Researcher: The target is a hypersensitive response-inducing protein from Pleosporales fungi. Its site is a stretch of beta strands and adjoining loops, faced by a three-helix, 76-residue minibinder.

Target: MFSKIASFALLAAAGASAAAVPSTAPWTWQVTDFSSVCTAAICRYSFNVSAPVGPSGQPAFDAEFCSGTSVQGGFKSCGVVGVDVPGDVQTQEFNQGRDIGAIISVKYSFKQGDVTYTYTGNNSVAHTGLGPAVDFTIIPTEVTAVA

Starting binder: QKIRLPSSQMEKILKELLPRFFEENREEIEEVKERLGGSSKTQFRNIVRGMFWDYLEEKGIEVNQEVRKEAAKLFA

Modeller: All structures and binding effects here are computed, not measured. Each step is compared with the template, the best design so far.

Researcher: In the binder, Arg35 touches target Val37 near Arg98, Ile47 lies against target Val37, Arg44 and Tyr45, and Arg49 meets target Phe65. Rate Arg35Leu + Ile47Trp + Arg49Met for affinity.

Modeller: Strongly negative, the prediction says. No reliable pose emerges. Tryptophan may be too bulky at 47, though no change is isolated.

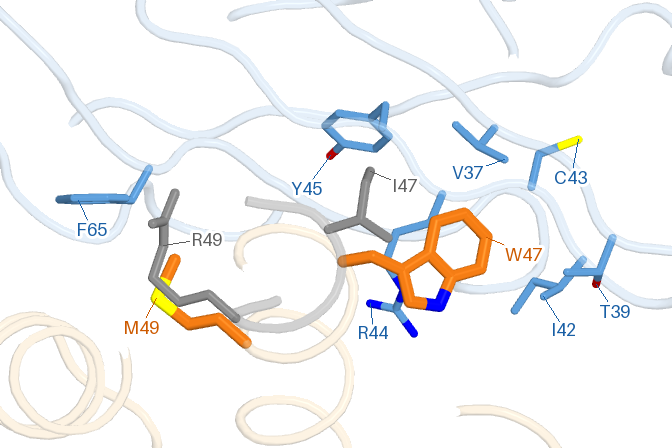
Ile47Trp + Arg49Met near target Val37, Tyr45 and Phe65, with old side chains gray, new ones orange and target residues blue. These views use one predicted model apiece and draw its polar contacts as dashes; the text goes by what most predictions agree on, which may be fewer bonds.

Researcher: Binder Gln43 touches target Ser35 and hydrogen-bonds to the Gly131 backbone; binder Gln65 bonds to target Val81's backbone. Is Gln43Arg + Gln65Arg a poorer binder?

Modeller: Yes, it is predicted to be poorer. Its placement is uncertain, so contacts cannot say why.

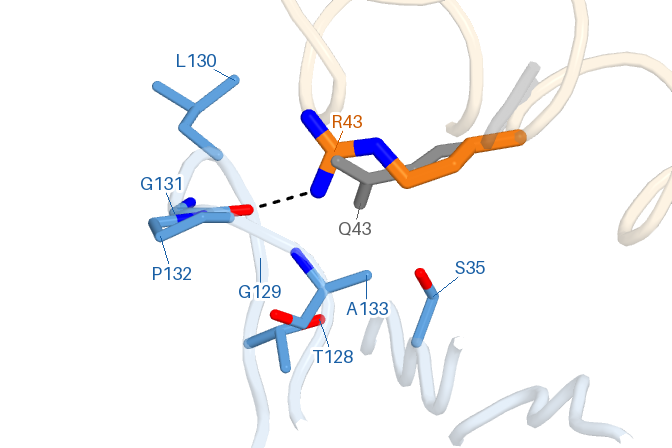
Gln43Arg near target Ser35 and Gly131.

Researcher: Binder Val32 grazes target Val37 and Thr39, while binder Arg35 and Ile47 both touch that valine. How would Val32Ile + Arg35Trp + Ile47Glu fare?

Modeller: Likely far worse, with no dependable modelled complex. Burying glutamate's charge at 47 is one plausible cost.

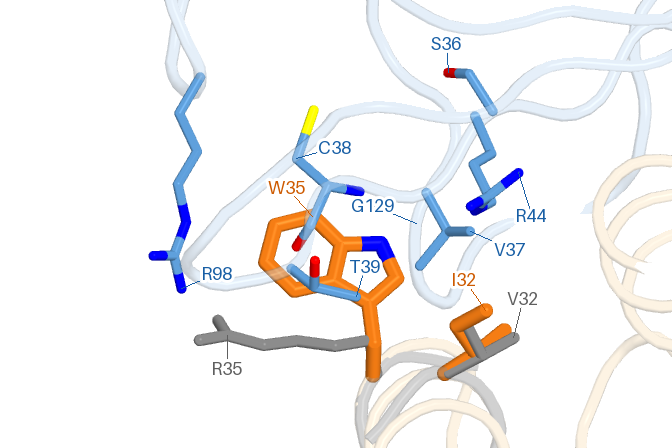
Val32Ile + Arg35Trp, overlaid on the earlier pose, near target Val37, Thr39 and Arg98.

Researcher: Would Gln43Arg alone, replacing the glutamine against target Ser35 and Gly131, mature affinity?

Modeller: No, it erodes predicted affinity. The arginine touches target Ser35 and Pro132 and bonds to the backbone of Gly129, Leu130 and Gly131. These added contacts leave the loss unexplained.

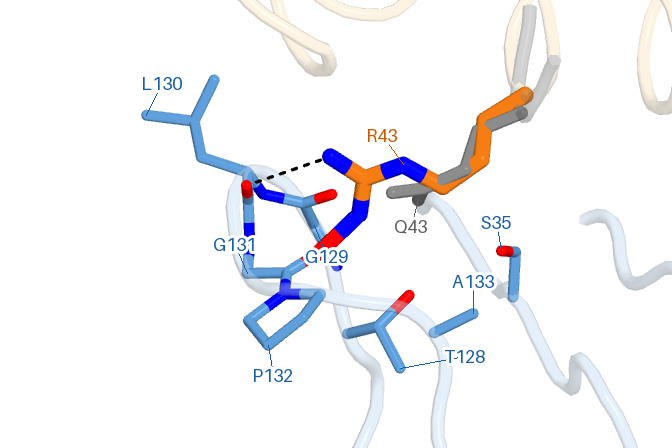
Gln43Arg beside target Ser35 and the Thr128 to Ala133 loop.

Researcher: Binder Glu31 touches target Thr39 and bonds to the Ala40 backbone. Changing it along with Arg35 and Gln43 gives Glu31Thr + Arg35Ile + Gln43Phe. Positive, negative or null?

Modeller: Negative, as modelled. Phe43 spreads over target Ser35 to Val37, Tyr45 and Ser46, but Thr31 has no lasting contact and Ile35 only brushes the target. Binder Gly50 gains a backbone bond to target Lys76, while binder Ile47 leaves target Val37 and Tyr45, and binder Asp54 loses its salt bridge to target Arg44. The new ring may be displacing Ile47.

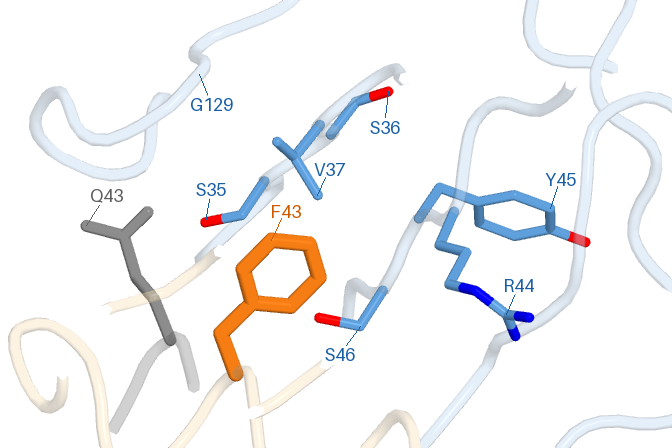
Gln43Phe near target Ser35, Val37 and Tyr45.

Researcher: Binder Ile47 and Met51 both rest against target Arg44. Does Ile47Gln + Met51Ala bind more poorly?

Modeller: Yes, far more poorly by prediction, without a settled pose. A polar residue and a shortened one probably remove useful nonpolar packing.

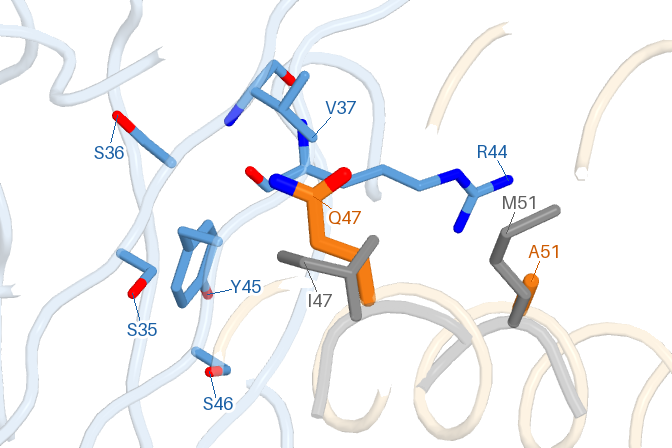
Ile47Gln + Met51Ala, overlaid on the earlier pose, near target Val37, Arg44 and Tyr45.

Researcher: Suppose those two turn aromatic, along with the glutamate against target Thr39. How would Glu31Tyr + Ile47Tyr + Met51Trp fare?

Modeller: Far worse is the expectation, and no trustworthy arrangement appears. The rings may crowd the helices off the strands.

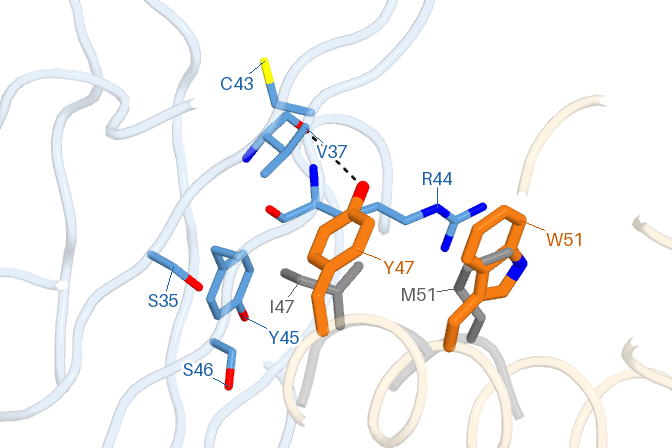
Ile47Tyr + Met51Trp near target Val37, Arg44 and Tyr45.

Researcher: Binder Arg35 sits near target Arg98, Gln43 on target Ser35, and Trp53 on target Phe65 and Gly79. Would Arg35Glu + Gln43Arg + Trp53Phe mature affinity?

Modeller: Yes, predicted affinity improves, and all three enter the template. Glu35 lies along target Val37 to Thr39 and forms a salt bridge with Arg98. Arg43 hydrogen-bonds to target Ser35, Thr128 and the loop backbone. Phe53 keeps target Phe65, whose backbone gains a bond from binder Arg68. Turning charge repulsion into attraction at 35 is a plausible contribution, but the changes share the credit.

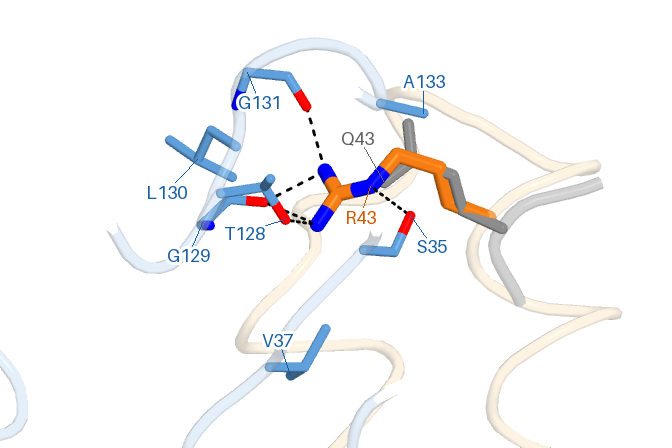
Gln43Arg near target Ser35, Thr128 and Gly131.

Researcher: Binder Glu28 pairs with target Arg44 and bonds to Thr39; binder Glu31 holds target Thr39 and Ala40. How do you rate Glu28Thr + Glu31Asp?

Modeller: Very negative, most likely, with no convincing computed pose. The shorter side chains may fail to reach those partners.

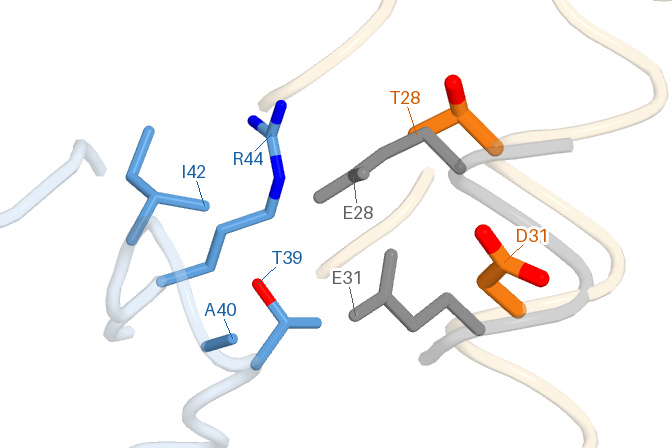
Glu28Thr + Glu31Asp near target Thr39, Ala40 and Arg44.

Researcher: Val63, in a binder loop, has no stable target contact, and Gln65 on helix 3 now touches target Gly79. Is Val63Met + Gln65Arg a poorer binder?

Modeller: No, it is predicted to bind better, and both changes stay. Arg65 touches target Val81 and bonds to the Val85 and Gly87 backbones, while Met63 remains off the interface. Elsewhere, binder Phe53 shifts from target Phe65 to Gly79, and binder Arg43 trades bonds with target Ser35 and Thr128 for the Leu130 backbone. Arginine's reach might help, but neither change is isolated.

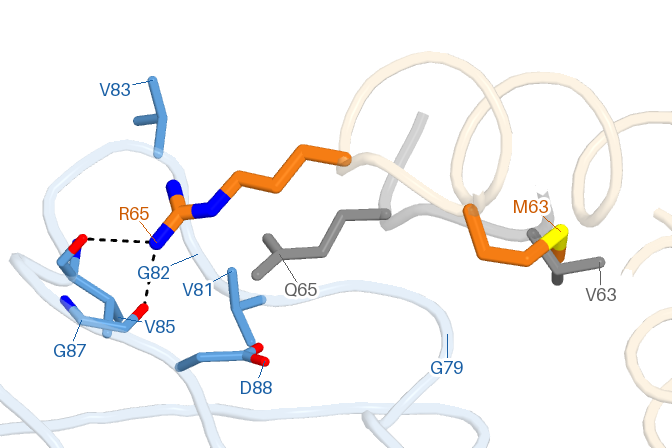
Val63Met + Gln65Arg with target Val81, Val85 and Gly87.

Researcher: Binder Asp54 forms a salt bridge with target Lys76. Were the binder to carry Asp54Gly, how would it fare?

Modeller: Likely much worse, with no reliable predicted placement. Glycine removes the charge pair and may also loosen helix 2.

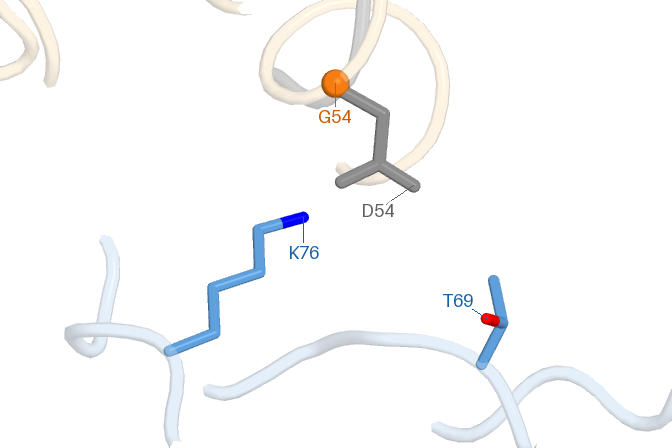
Asp54Gly, overlaid on the earlier pose, near target Thr69 and Lys76.

Researcher: Binder Arg68 contacts target Ser77 to Gly79 and pairs with Asp88. Is Arg68Tyr affinity-maturing?

Modeller: Yes, computed affinity rises, and Tyr68 joins the template. It rests on target Phe65 and Gly79, suggesting that aromatic packing suits this patch. Binder Val32 and Asn46 gain contacts with target Val37 and Asp33 respectively, although binder Phe53 leaves target Gly79.

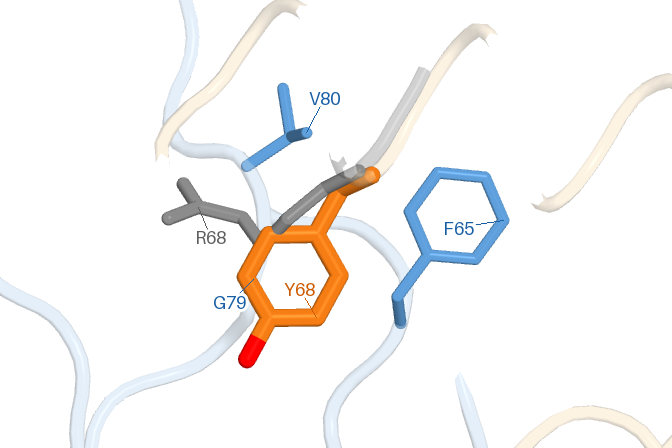
Arg68Tyr near target Phe65, Gly79 and Val80, with the old binder overlaid on the new pose.

Researcher: Binder Ile47 now covers target Ser35 to Val37, Arg44 and Tyr45. Rate Ile47Glu by itself.

Modeller: Strongly negative in the prediction, with no well-defined pose. Despite nearby target Arg44, this spot probably needs nonpolar packing and penalizes a buried charge.

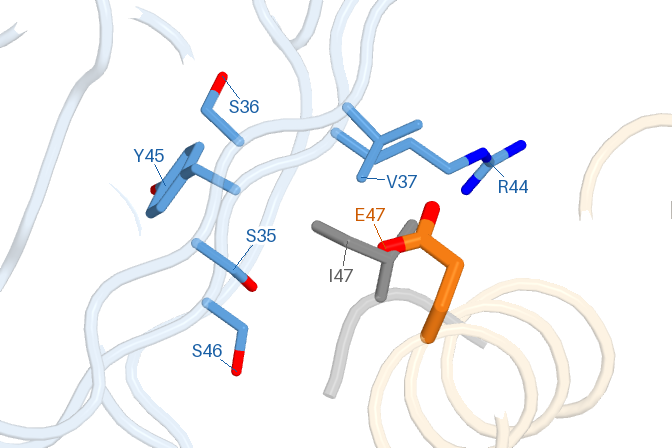
Ile47Glu near target Val37, Arg44 and Tyr45.

Researcher: Binder Arg65 now touches target Val80 and bonds to the Val81 backbone. Does Arg65Gln make a poorer binder?

Modeller: No, about an equivalent one as modelled, and the template keeps arginine. Glutamine makes the same contacts, so the charge seems dispensable in this template.

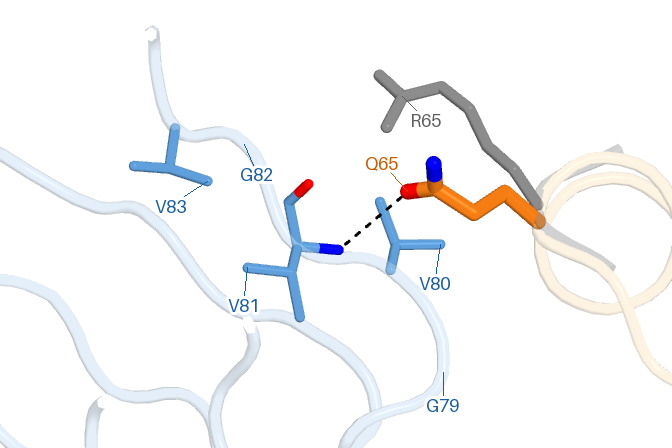
Arg65Gln near target Val80 and Val81.

Researcher: Binder Phe53 and Tyr68 both meet target Phe65, with Arg65 still on target Val80. How would Phe53Tyr + Arg65Gln + Tyr68Arg compare?

Modeller: It is expected to be far worse. Tyr53 touches target Gly79, Arg68 touches target Ser77 and Gly79, and Gln65 only skims the surface. Binder Val32 and Asn46 also lose contacts. Since Arg65Gln alone is neutral, losing both rings' packing against target Phe65 is the likelier cause.

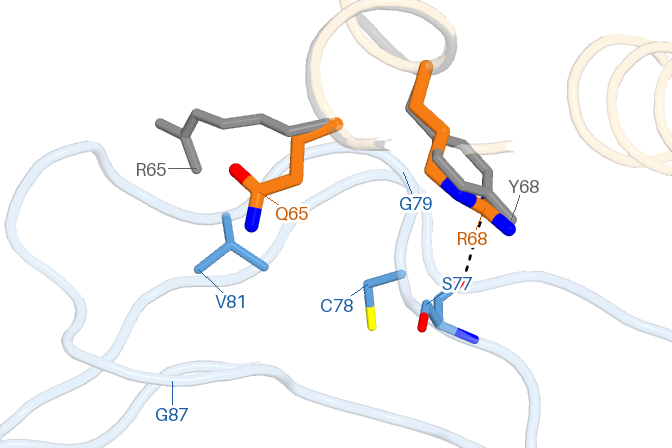
Arg65Gln + Tyr68Arg near target Ser77, Gly79 and Val81, with the old binder overlaid on the new pose.

Researcher: Binder Arg43 bonds to the target backbone at Gly129 and Pro132, Arg49 touches target Phe65, and Arg65 bonds to target Val81. Would Arg43Met + Arg49Leu + Arg65Trp mature affinity?

Modeller: No, predicted affinity falls sharply. The replacements still touch target Ser35, Phe65 and Val80 respectively, but those backbone bonds vanish, as do binder Asn46's bonds to target Asp33 and Ser35. Packing apparently cannot replace this polar network.

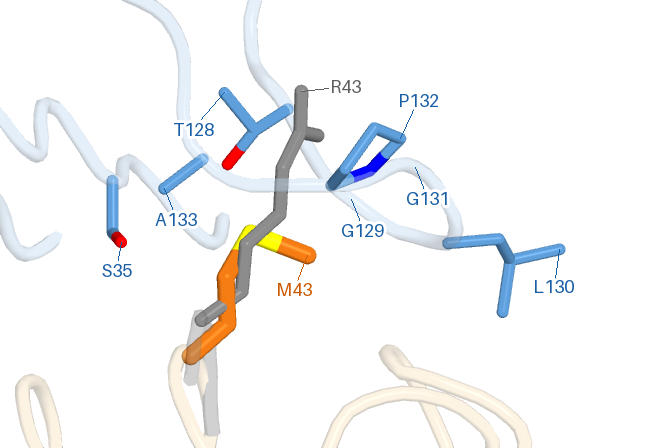
Arg43Met near target Ser35, Thr128 and Pro132.

Researcher: Which design is best overall?

Modeller: The one carrying Arg35Glu + Gln43Arg + Trp53Phe + Val63Met + Gln65Arg + Arg68Tyr. It is predicted to bind far better than the start, with a confidently modelled interface.

Its sequence: QKIRLPSSQMEKILKELLPRFFEENREEIEEVKEELGGSSKTRFRNIVRGMFFDYLEEKGIEMNREVYKEAAKLFA

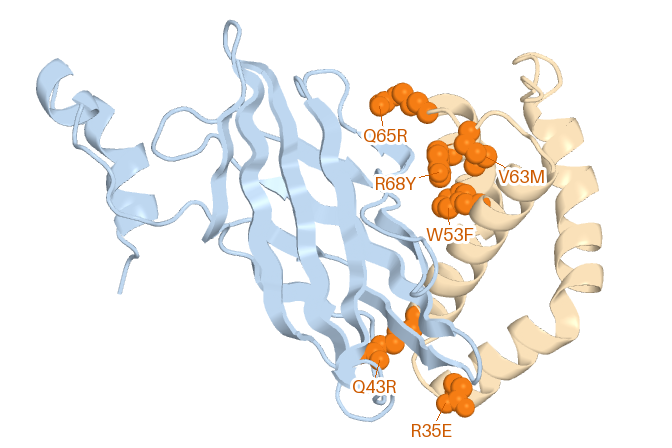
The whole final complex, with the target pale blue, the binder pale orange and side chains that differ from the start as orange spheres.

Researcher: What does this target want from a binder?

Modeller: The predictions favor a compact nonpolar residue, isoleucine, at binder position 47, against target Val37, Arg44 and Tyr45, and aromatic rings at 53 and 68 against target Phe65. Around these, they favor acids facing the target's positive charges: binder Glu35 for target Arg98, Glu28 for target Arg44, and Asp54 for target Arg44 and Lys76.

They also appear to favor hydrogen-bonding side chains at binder positions 43, 46 and 65. Glutamine or arginine serves at 65, while arginine at 43 is unfavorable alone in the starting design and is retained only in combination.

The clearest things to avoid are glutamate at 47 and glycine at 54. Combined changes also argue against bulky rings at 47, shortening 28 and 31 together, and trading the interface arginines for hydrophobic residues all at once.